Researcher: The target is oligoribonuclease, an enzyme that degrades very short RNAs.

Its sequence is: MEQFFLFGDLETGGLNGRLDNGMLGMEYYPIFELAFIVTDSELNQVGEALHIVVHQDDEHIARSHEWAIDVHTKSGLLAAVRASSVSLAQAEQMVLEHLKALGIPKHDRKAKTGVVFAGNSIMFDRSFIMCQMPELHEYMHYRQLDISALGLAARAWAPEVERNAIKAKQYQHEALADIRESIAKLKYYRDELFGCEISSLSIG

The starting minibinder, 75 residues long, is: GRRLANAFVDLLADFFGRPREVATRLYRLFYDLLATDRDFGERVARQFFRAFAGDPEYSAQFQRYVNQLFAEIDQ

What is the site like?

Modeller: It combines an acidic cluster (D9, E11, E33, D125, D178), a helix bearing E66, W67, D70, V71 and K74, and loops around L15 and Y171. The binder's third helix supplies much of the interface. All the structures and binding outcomes here are computed, and none is measured.

Researcher: What does F15→Q do in the binder's first helix?

Modeller: It ranks lower than the start, so F15 stays. Glutamine still rests against target K74 and adds a backbone hydrogen bond to it. The contacts don't explain the drop, though a ring may cover lysine's hydrocarbon stem better.

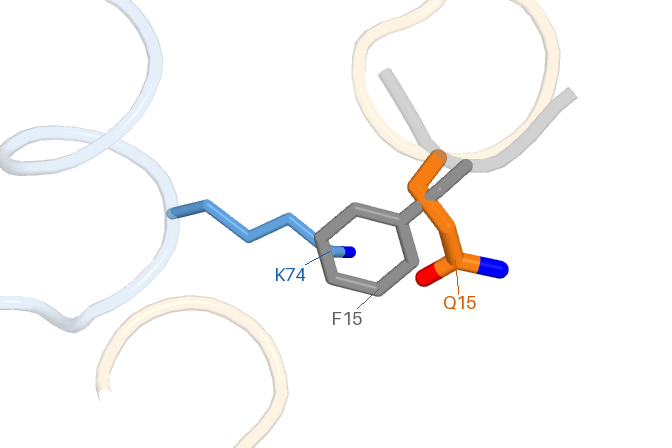
F15→Q beside target K74, with the old side chain gray, the new one orange and target residues blue. These views use one predicted model apiece and draw its polar contacts as dashes; the description keeps to bonds found in a majority of the models.

Researcher: And F40→Q/F70→K, in the third and fourth helices?

Modeller: The pair is predicted to be strongly beneficial and gives the best design so far. F40 lies against target L15 and F124, whereas glutamine keeps L15 and hydrogen-bonds to N16. F70 only grazes target Y171, while lysine hydrogen-bonds to it. Binder R46 also loses its close approach to the like-charged target K169. Polar groups seem to suit these surroundings, but neither substitution can be credited alone.

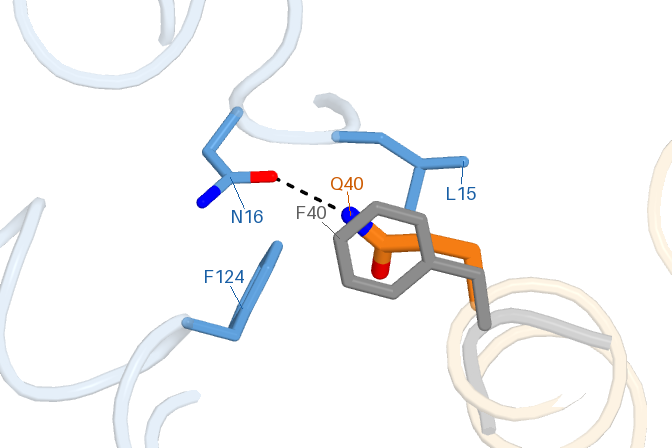
F40→Q with target L15, N16 and F124.

Researcher: On that background, what about D39→H/F49→Y in the third helix?

Modeller: This design ranks lower and is set aside. Histidine keeps the hydrogen bond to target S121, and tyrosine still touches target Y171, Q172 and H173. However, binder Q63 and K70 lose their hydrogen bonds to Y171. That may be the cost, and either substitution could be responsible.

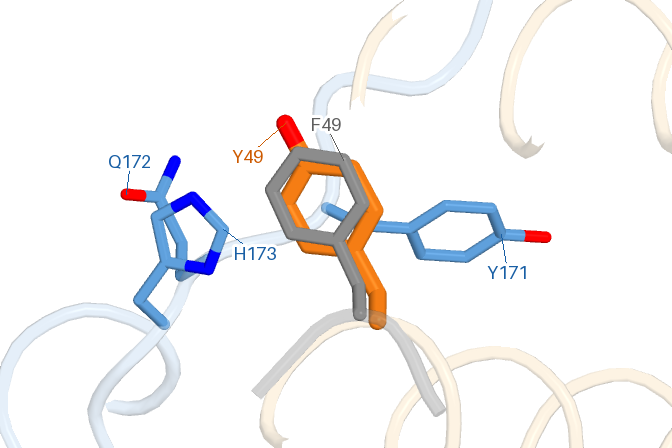
F49→Y with target Y171, Q172 and H173.

Researcher: How does R46→W fare in the same helix?

Modeller: It is predicted to be severely deleterious, so R46 remains. The arginine forms a salt bridge with target D9 and leans on Y171. With tryptophan, the binder cannot be placed reliably. A bulky, uncharged ring is probably a poor match for the acidic cluster.

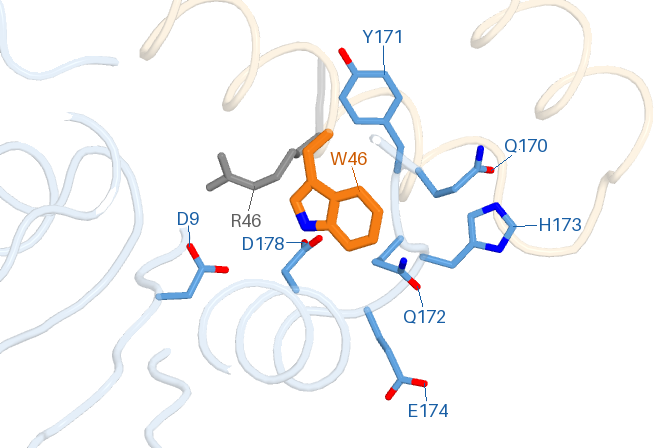
R46→W laid onto the earlier design's pose, near target D9, Y171 and D178.

Researcher: What about Q47→W/A53→R, further along that helix?

Modeller: Together they are predicted to be neutral, and neither is carried forward. Tryptophan trades glutamine's hydrogen bond to target E11 for broader packing, including T12, H72 and F124. Arginine keeps alanine's contact with target H173 and hydrogen-bonds to the backbone there and at S75. Binder D39 and S59 lose hydrogen bonds, perhaps cancelling the gains.

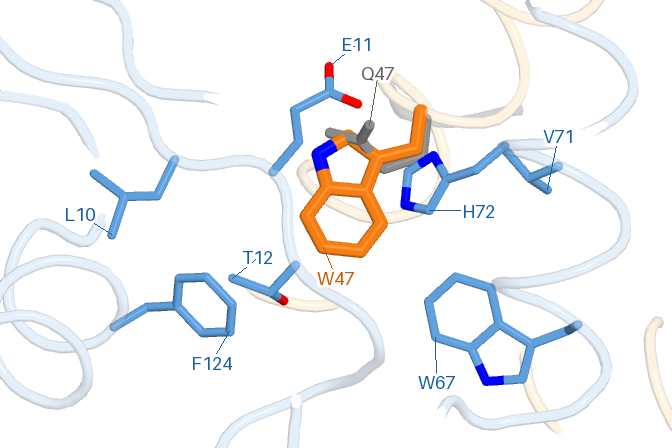
Q47→W among target E11, T12, W67, H72 and F124.

Researcher: And R46→L/Q63→S, in the third and fourth helices?

Modeller: That design ranks far lower and is dropped. It removes the arginine that pairs with target D9 and the glutamine that hydrogen-bonds to the backbone of target Y171, and no dependable arrangement of the complex emerges. Losing the charge at 46 would fit the tryptophan result too, although Q63→S may contribute.

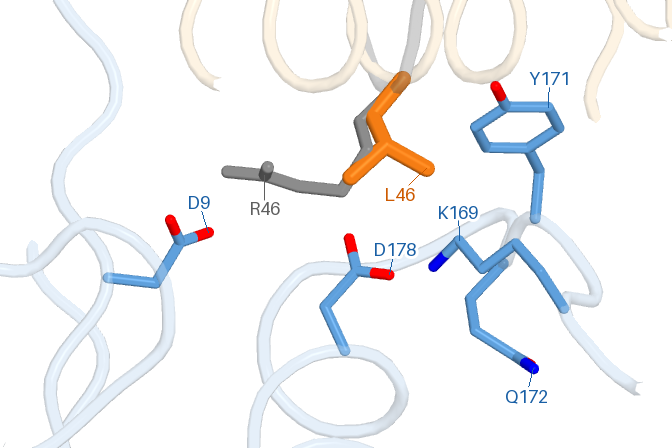
R46→L laid onto the earlier design's pose, near target D9, Y171 and D178.

Researcher: What happens with F49→A?

Modeller: It is predicted to be helpful, making this the best design so far. Alanine touches target Y171 but gives up the ring's contacts with Q172 and H173. Meanwhile binder E42 settles against Y171, Q63 meets target Q170, and N67 hydrogen-bonds to the backbone of target K169. A small side chain may let its neighbours fit this loop better.

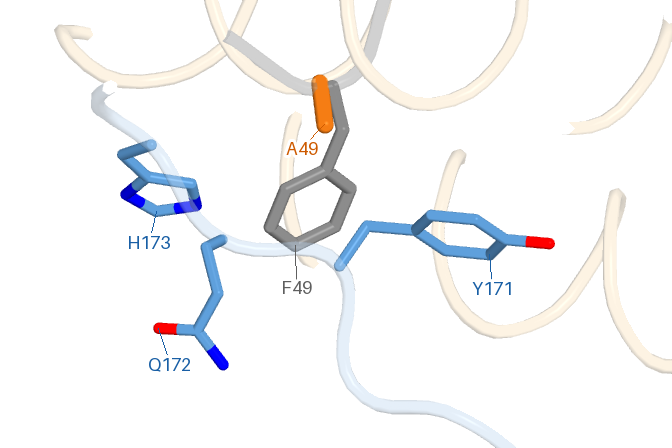
F49→A with target Y171, Q172 and H173.

Researcher: How about A51→Y/K70→L, in the third and fourth helices?

Modeller: The combination is predicted to be very harmful, so A51 and K70 stay. Alanine sits against target V71, and lysine hydrogen-bonds to target Y171. The variant's placement is too uncertain to describe. Tyrosine may be too large, and leucine's side chain cannot hydrogen-bond, but the effects cannot be separated.

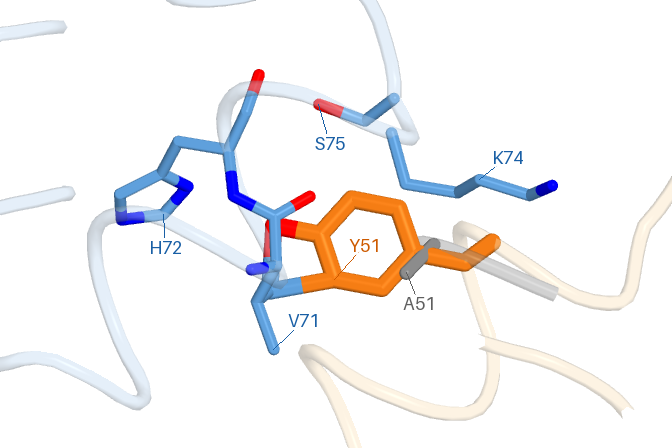
A51→Y with target V71, H72, K74 and S75.

Researcher: What does L26→H do in the second helix?

Modeller: It ranks higher and becomes the best design so far. Histidine preserves leucine's packing against target E66 and W67 while adding a hydrogen bond to D70. Binder Q47 also gains one to target H72. A polar ring plausibly suits a patch where an aromatic residue lies among acids.

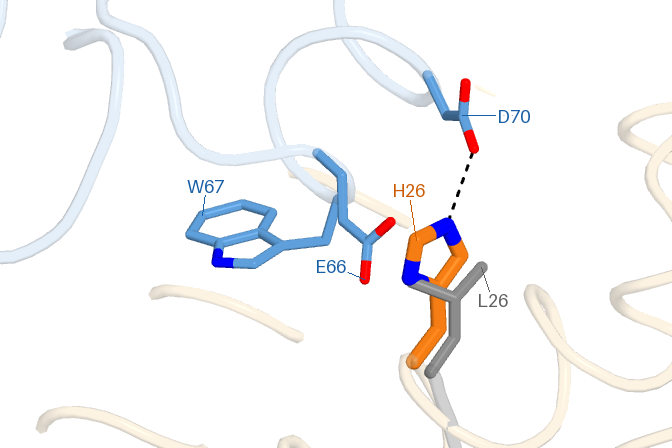
L26→H with target E66, W67 and D70.

Researcher: And R18→H, in the loop after the first helix?

Modeller: That substitution is predicted to be deleterious and is not kept. Arginine's salt bridge with target D70 becomes a hydrogen bond. Histidine is shorter and mostly uncharged, so it probably complements the carboxylate less well.

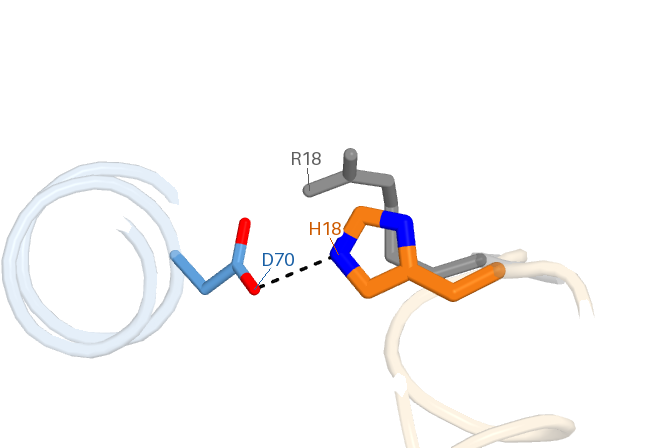
R18→H beside target D70.

Researcher: What about R43→P in the third helix?

Modeller: It ranks much lower, leaving R43 in place. Proline still touches target F124, but the salt bridges to D9 and D125 disappear, as does the one between binder R50 and target E33. Besides removing a charge, proline lacks the backbone hydrogen that a helix relies on and may distort this one.

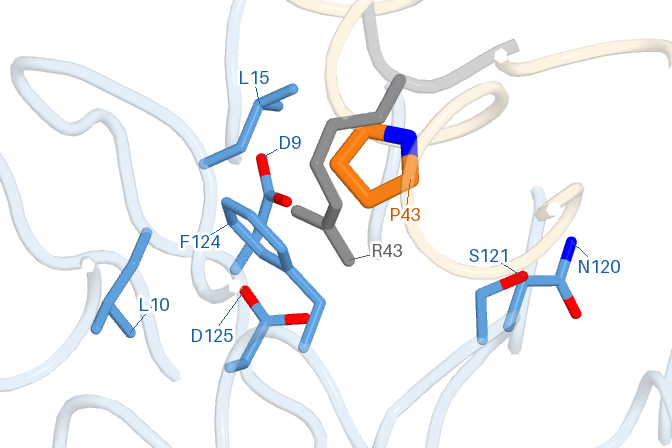
R43→P with target D9, F124 and D125.

Researcher: How does F16→W fare in the first helix?

Modeller: It is predicted to be harmful, so F16 is retained. Both rings contact target D70, V71 and K74, which leaves no clear local explanation. Binder Q47 loses its hydrogen bond to target H72, so the larger ring might shift the fit nearby.

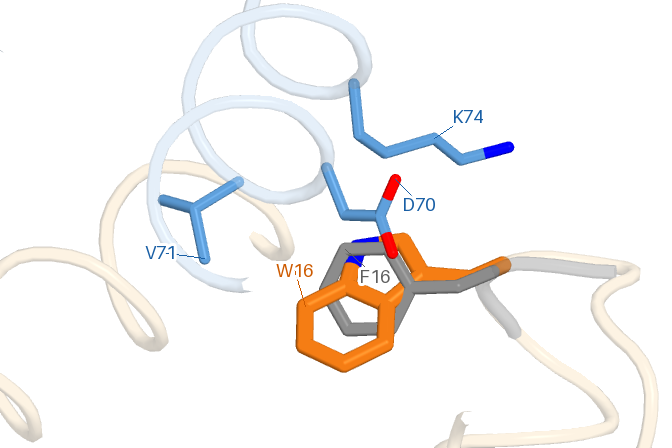
F16→W with target D70, V71 and K74.

Researcher: And H26→Y, in the second helix?

Modeller: The design ranks about level with the best design so far, and H26 stays. Tyrosine likewise lies against target E66 and W67 and hydrogen-bonds to D70. An added bond to the E66 backbone brings no evident advantage. Either polar ring appears able to do this job.

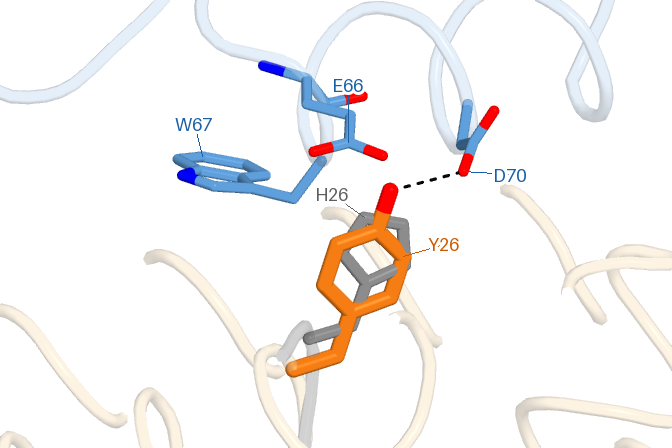
H26→Y with target E66, W67 and D70.

Researcher: What of L29→K/L33→M, in that same helix?

Modeller: The pair ranks lower, so both leucines remain. Lysine keeps the contact with target W67 and adds H65, while methionine keeps target L15. Binder Q47 loses its hydrogen bond to target H72, and R50 its contact with target H173. More flexible side chains may pack less snugly, though neither substitution is isolated.

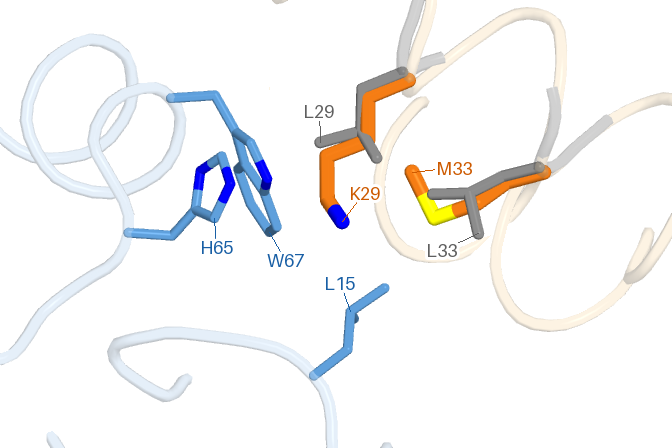
L29→K/L33→M with target L15, H65 and W67.

Researcher: What does N67→S do in the fourth helix?

Modeller: It is predicted to be harmless but no improvement, so N67 is kept. Asparagine touches target A168 and hydrogen-bonds to the K169 backbone, whereas serine makes no lasting contact. Those interactions therefore seem dispensable.

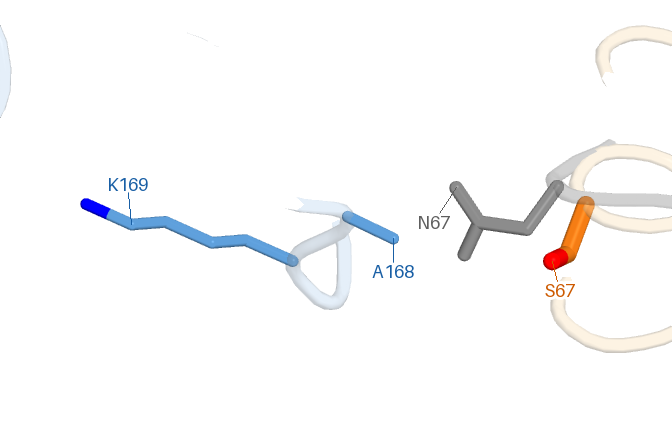
N67→S with target A168 and K169.

Researcher: Which design is best overall?

Modeller: The one carrying L26→H/F40→Q/F49→A/F70→K. It ranks far higher than the start, and its interface is predicted with confidence.

Its sequence is: GRRLANAFVDLLADFFGRPREVATRHYRLFYDLLATDRDQGERVARQFARAFAGDPEYSAQFQRYVNQLKAEIDQ

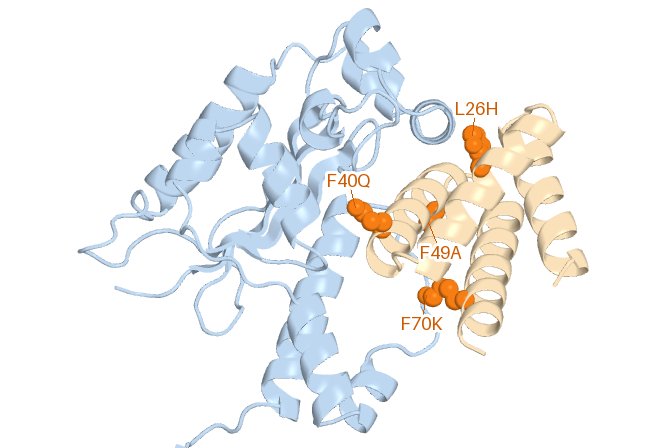
The whole final complex, with the target pale blue, the binder pale orange and side chains that differ from the start as orange spheres.

Researcher: So what does this target want from a binder?

Modeller: The predictions favor positive charge along the third helix, facing the acidic cluster. In the final model, binder R43 pairs with target D9 and D125, R46 now with D178, and R50 with E11 and E33.

Along the target's helix, they favor phenylalanines at binder positions 15 and 16, arginine at 18, and histidine or tyrosine at 26, which both pack and hydrogen-bond. Leucines at 29 and 33 cover target W67 and L15. At the target's Y171 loop, a small residue is preferred at binder position 49, with E42, Q63 and K70 supplying hydrogen bonds. Binder Q40, beside target N16, is supported only jointly with K70.

They argue most strongly against replacing R46 with a hydrophobic residue, putting proline at 43, or combining tyrosine at 51 with leucine at 70. Extra contacts alone do not reliably raise a design's rank, so the predictions favor side chains that match the local charge and space while preserving the interactions around them.